Q: The target is UDP-4-amino-4,6-dideoxy-beta-L-AltNAc O-acetyltransferase from Campylobacter.

Target sequence: MLVFKNFINLSLEEKKEILRQRNSSDVAKFCLKKYISLDEHLNFIESLKNDKTKLYMLVLKEEEMLGVISFSEIKEQEAFFGLYKISKEKMGTLLMQAMLDKGFKDLKLKNIKARVLKQNTKAIKLYEKFGFKTVAEEKEYLIIECKTGGGD

Starting minibinder: SKAARKRLLEYMKRRITILLMERIDGKDADDALRLGYLIDQAIDLEEEDGDPAELQEIKDEMRAILRRLARSSNPEVRAVFRDLLQMFKAVVMN

A: Every structure and binding outcome discussed here is computed rather than measured.

Q: What happens when binder Leu33, in helix 2, is mutated to Ile?

A: The variant is predicted to bind better and becomes the reference, the design that further mutations build on and are compared with. The starting binder cannot be placed reliably on the target, whereas Ile33 now rests against target Leu19, Tyr35 and Leu38. Both side chains are hydrophobic and equal in size, so isoleucine's shape probably suits this patch better.

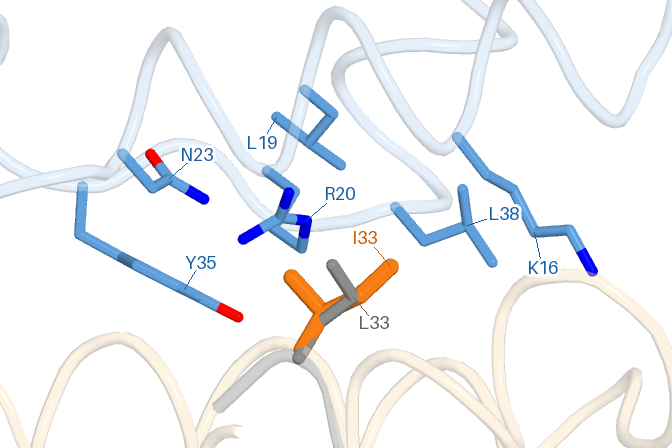
Binder Leu33 to Ile, with the old side chain gray, the new one orange, and target residues including Leu19, Tyr35 and Leu38 blue. Each close-up shows one of several predicted models, with close polar atoms joined by dashes; the text follows the consensus of the predictions, so the two can differ.

Q: And Tyr37 to Val, one turn along that helix?

A: The calculation strongly disfavors it. Binder Tyr37 lies against target Asn23, Lys34 and Tyr35, and with valine no dependable binding mode emerges. The short side chain probably cannot span the surface that the ring covers.

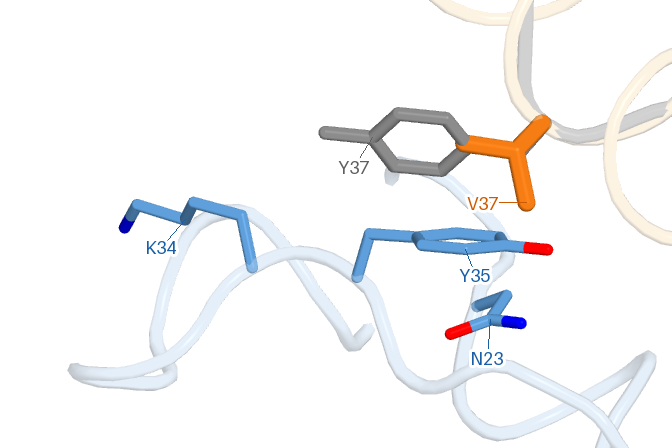
Binder Tyr37 to Val, overlaid on the reference pose beside target Asn23, Lys34 and Tyr35.

Q: What about Ala29 to Asp with Asp30 to Glu, also in helix 2?

A: The modelled interaction gets much stronger, and both mutations are kept. Binder Ala29 only grazes target Leu38, while Asp29 sits against Leu38 and Lys16 and forms a salt bridge with that lysine. Binder Asp30 makes glancing contacts, but the longer Glu30 leans on target Leu38 and hydrogen bonds to the backbone of Leu38 and Asp39, despite the latter's like charge. This variant cannot divide the credit between them.

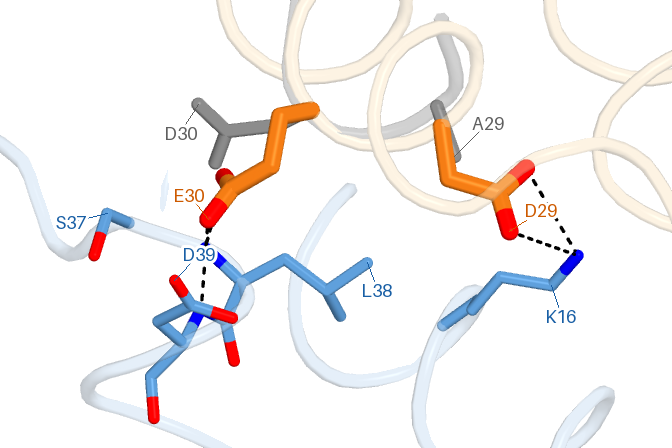
Binder Ala29 to Asp and Asp30 to Glu, with target Lys16, Ser37, Leu38 and Asp39.

Q: How do Leu20 to Val, Ile33 to Thr and Asp40 to His fare together?

A: They are predicted to be very harmful, leaving the binder's placement uncertain. In the reference, Leu20 in helix 1 makes a backbone hydrogen bond to target Lys16, Ile33 contacts target Leu19 and Tyr35, and Asp40 in helix 2 hydrogen bonds to the backbone of target Ser25. Polar threonine may suit the hydrophobic patch poorly, but any of the three could be responsible.

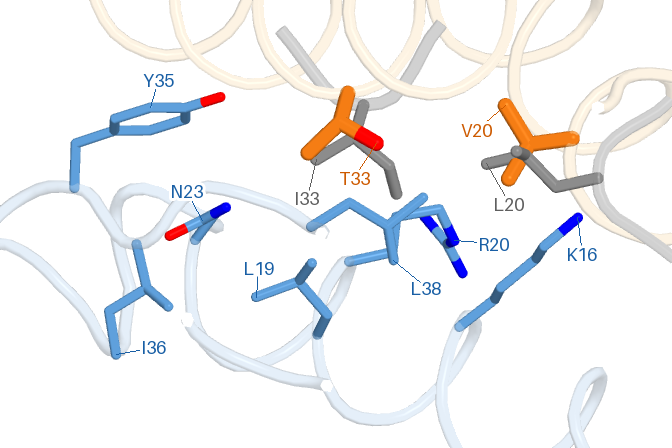
Binder Ile33 to Thr and Leu20 to Val, with target residues including Lys16, Leu19 and Tyr35.

Q: What does Asp29 to Glu do?

A: Its predicted effect is strongly negative. The charge that pairs with target Lys16 remains, yet the model no longer settles on a complex. This suggests that side-chain length matters in the space beside target Lys16 and Leu38.

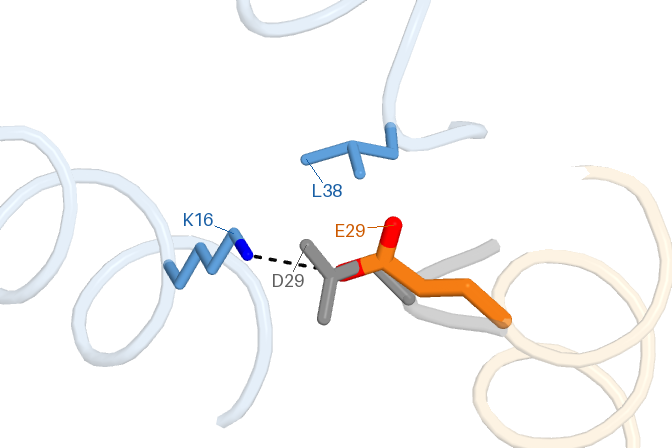
Binder Asp29 to Glu, with target Lys16 and Leu38.

Q: And the same exchange further along, Asp40 to Glu?

A: It is predicted to be harmless but no real gain, so the reference keeps Asp40. Either acid touches target Ser25 and hydrogen bonds to its backbone, which may explain the tolerance. Glu40 also reaches target Ser24, and binder Ile33 picks up target Leu38, without evident benefit.

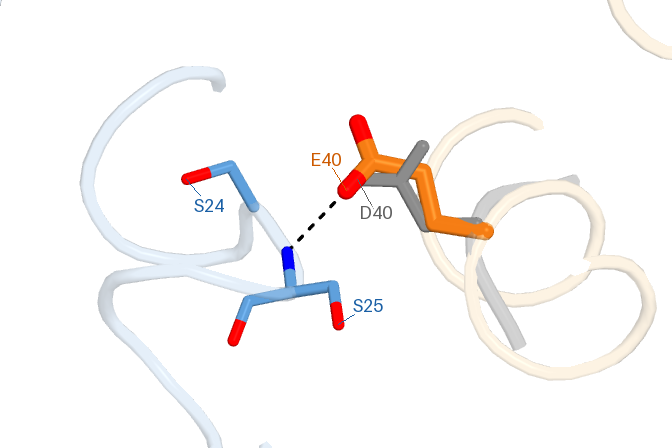
Binder Asp40 to Glu, with target Ser24 and Ser25.

Q: What comes of Arg34 to Glu, in helix 2?

A: This variant is predicted to bind far worse. Binder Arg34 lies along target Tyr35 and makes a backbone hydrogen bond to it, while glutamate yields no reliable arrangement. Lost packing is one possible cause, and extra negative charge on an already acidic helix is another.

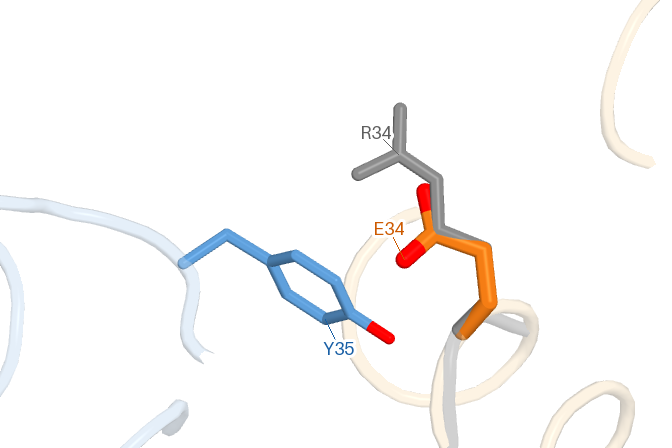
Binder Arg34 to Glu, overlaid on the reference pose beside target Tyr35.

Q: How about combining Leu9 to Arg, Gly36 to Glu and Asn74 to Asp?

A: The modelled interaction gets much weaker. Binder positions 9, in helix 1, and 74, in a loop, have no lasting target contact before or after. In helix 2, Glu36 forms a salt bridge with target Arg20 that glycine cannot offer, and binder Leu20 and Ile33 gain some packing. However, binder Asp29 loses its packing against target Lys16, and binder Arg34 its backbone hydrogen bond to target Tyr35. The new bridge may come at the expense of the existing fit, though no mutation is tested alone.

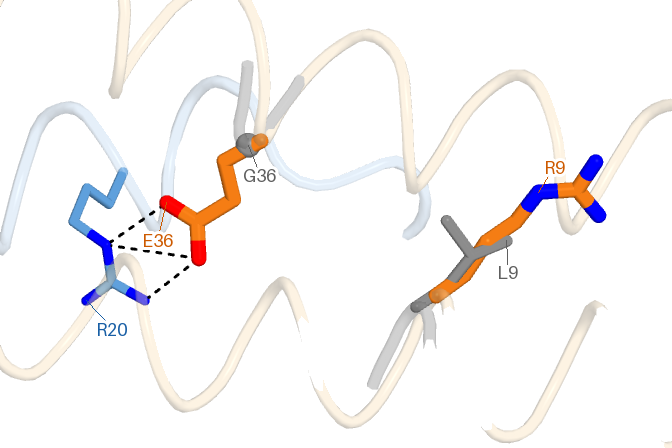
Binder Gly36 to Glu and Leu9 to Arg, with target Arg20.

Q: What about Asp29 to Tyr with Glu30 to Ala?

A: The pair is heavily disfavored by the calculation, and no clear docking remains. It removes both the acid that pairs with target Lys16 and the one that bonds to the backbone of target Leu38 and Asp39, a plausible reason for the loss.

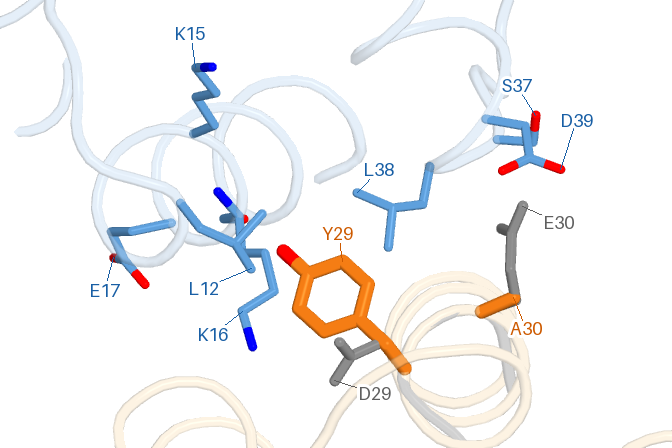
Binder Asp29 to Tyr and Glu30 to Ala, overlaid on the reference pose near target Lys16, Leu38 and Asp39.

Q: And Glu22 to Arg with Arg23 to Ser, where helix 1 runs into a loop?

A: These are predicted to be helpful, and both enter the reference. Binder Glu22 has no consistent target contact, whereas Arg22 makes a backbone hydrogen bond to target Lys16. Binder residue 23 just brushes target Glu13 either way. A backbone bond need not depend on arginine, so the contacts explain the gain only partly.

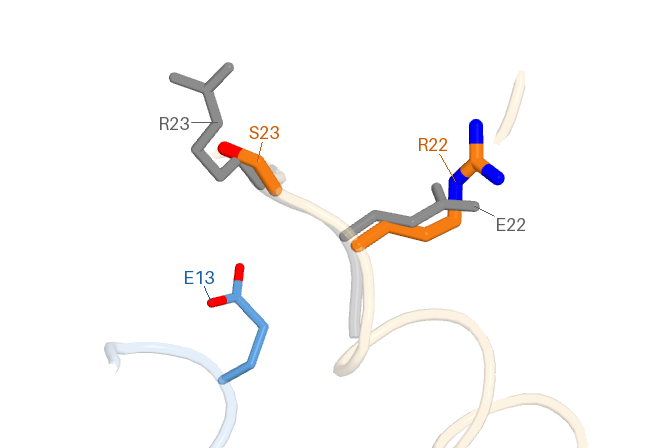
Binder Glu22 to Arg and Arg23 to Ser, with target Glu13.

Q: What happens with Leu9 to Arg, Thr17 to Val and Met21 to Ile, all in helix 1?

A: The predicted effect is positive, and all three are carried forward. Binder Val17 gives up threonine's hydrogen bond to target Arg20 but stays packed against it. Binder Ile21 settles against target Glu13, which methionine only skims, and binder Ile33 gains contact with target Arg20. Binder Arg9 still makes no persistent contact. Charged side chains have nonpolar stems, and packing against those may be the benefit.

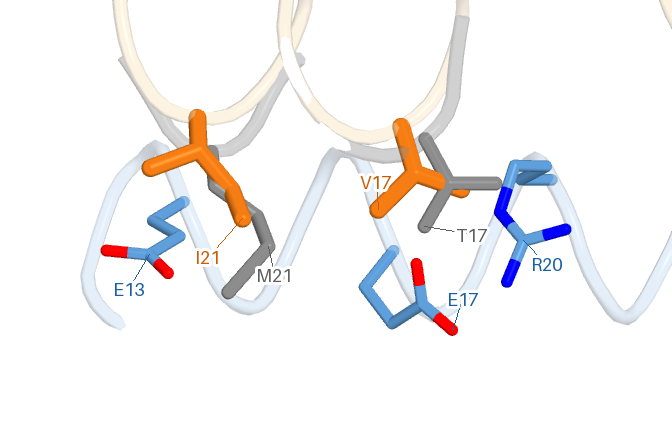
Binder Thr17 to Val and Met21 to Ile, with target Glu13, Glu17 and Arg20.

Q: How does Tyr37 to Leu with Asp40 to Thr turn out?

A: Predicted binding is far worse, with no trustworthy placement. The binder loses the ring that covers target Asn23 and Tyr35, along with the acid that bonds to target Ser25. This agrees with the earlier valine result in suggesting a need for the ring, although Thr40 may also contribute.

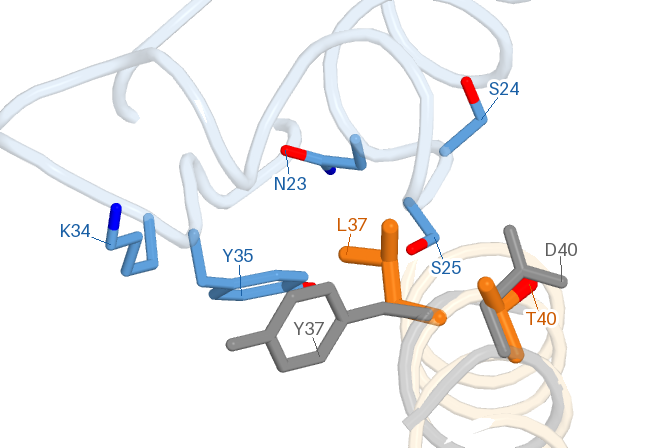
Binder Tyr37 to Leu and Asp40 to Thr, overlaid on the reference pose near target Asn23, Ser25 and Tyr35.

Q: What about Leu20 to Phe, Asp29 to Lys and Glu30 to Pro?

A: The combination is predicted to be very harmful, and the complex becomes ill defined. Lysine puts a positive charge where the binder faces target Lys16. Proline can distort a helix and cannot reproduce glutamate's bonds to the backbone of target Leu38 and Asp39. Phenylalanine adds bulk where binder Leu20 meets target Lys16. Each is a possible cause.

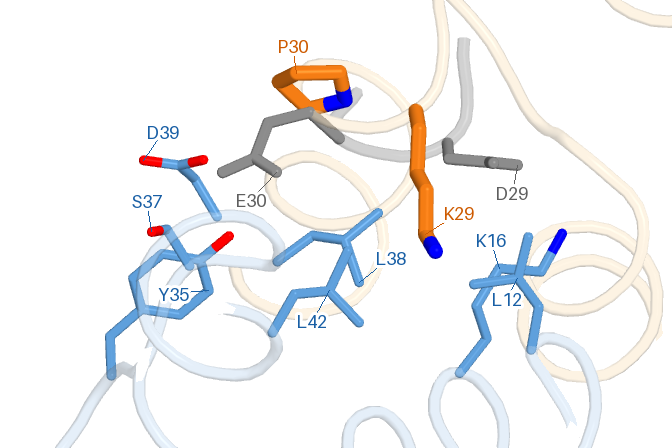
Binder Asp29 to Lys and Glu30 to Pro, overlaid on the reference pose near target Lys16, Leu38 and Asp39.

Q: What does reverting Val17 to Thr do by itself?

A: The modelled interaction becomes much weaker, so valine stays. Threonine restores the hydrogen bond to target Arg20, but binder Ile21 loses its packing on target Glu13, as does binder Ile33 on target Arg20. Since valine and threonine are similar in shape, a nonpolar group here appears to support the surrounding fit better than a hydroxyl.

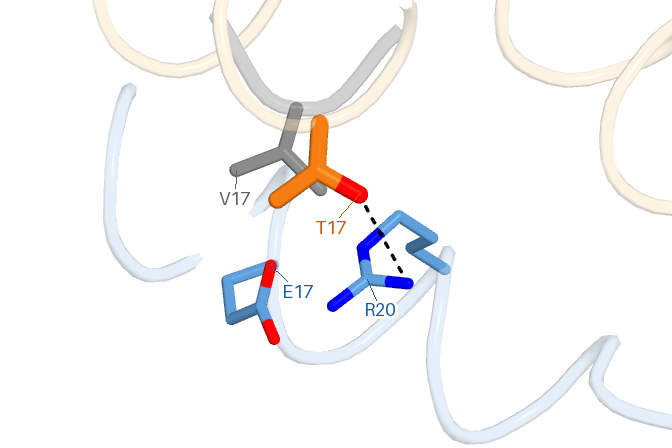
Binder Val17 to Thr, with target Glu17 and Arg20.

Q: And reverting Asp29 to Ala?

A: That is strongly disfavored by the calculation. Alanine loses the salt bridge to target Lys16 and scarcely reaches target Leu38. Binder Ile21 and Ile33 also lose packing, and new contacts from binder Ser23, Ile24 and Glu30 do not compensate. With Glu30 still present, this shows that Asp29 matters to the prediction on its own.

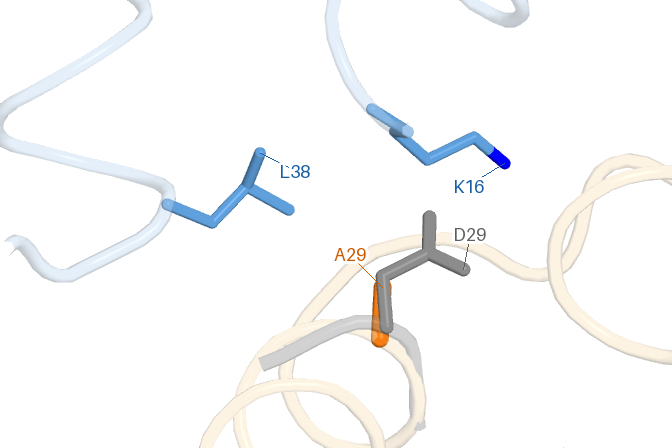
Binder Asp29 to Ala, with target Lys16 and Leu38.

Q: Which design comes out best overall?

A: It is the reference carrying Arg9, Val17, Ile21, Arg22, Ser23, Asp29, Glu30 and Ile33. It is predicted to bind far better than the start, with a confidently modelled interface.

Its sequence: SKAARKRLREYMKRRIVILLIRSIDGKDDEDAIRLGYLIDQAIDLEEEDGDPAELQEIKDEMRAILRRLARSSNPEVRAVFRDLLQMFKAVVMN

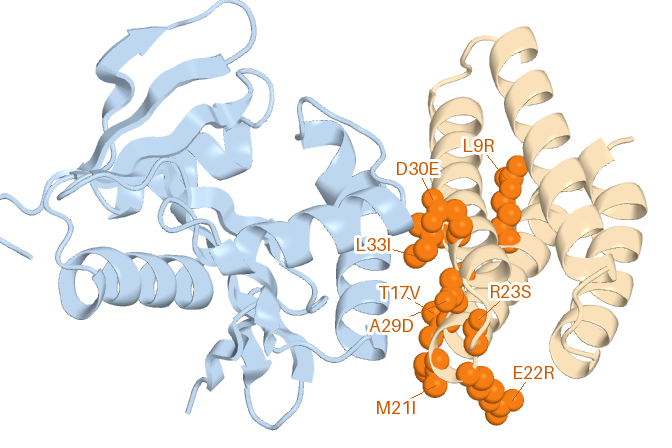
The final complex, with the target pale blue, the binder pale orange, and side chains that differ from the start as orange spheres.

Q: What does this target want from a binder?

A: The predictions favor an interface carried mainly by helix 2. Binder position 29 does best with aspartate facing target Lys16, and Glu30 supplies an acid that reaches the backbone of target Leu38 and Asp39. Branched, hydrophobic Ile33 fits against target Leu19, Arg20 and Tyr35, while the binder's long Arg34 and aromatic Tyr37 also cover that tyrosine. At binder position 40, either acid serves target Ser25, which also hydrogen bonds to binder Asp44. Helix 1 adds nonpolar packing, with Val17, Leu20 and Ile21 against target Arg20, Lys16 and Glu13, respectively.

On the binder, the predictions argue against lengthening or removing the acid at 29, reversing the charge at 34, replacing the ring at 37 with a smaller aliphatic group, or putting threonine at 17. They also favor preserving the existing fit over adding a hydrogen bond or salt bridge at its expense.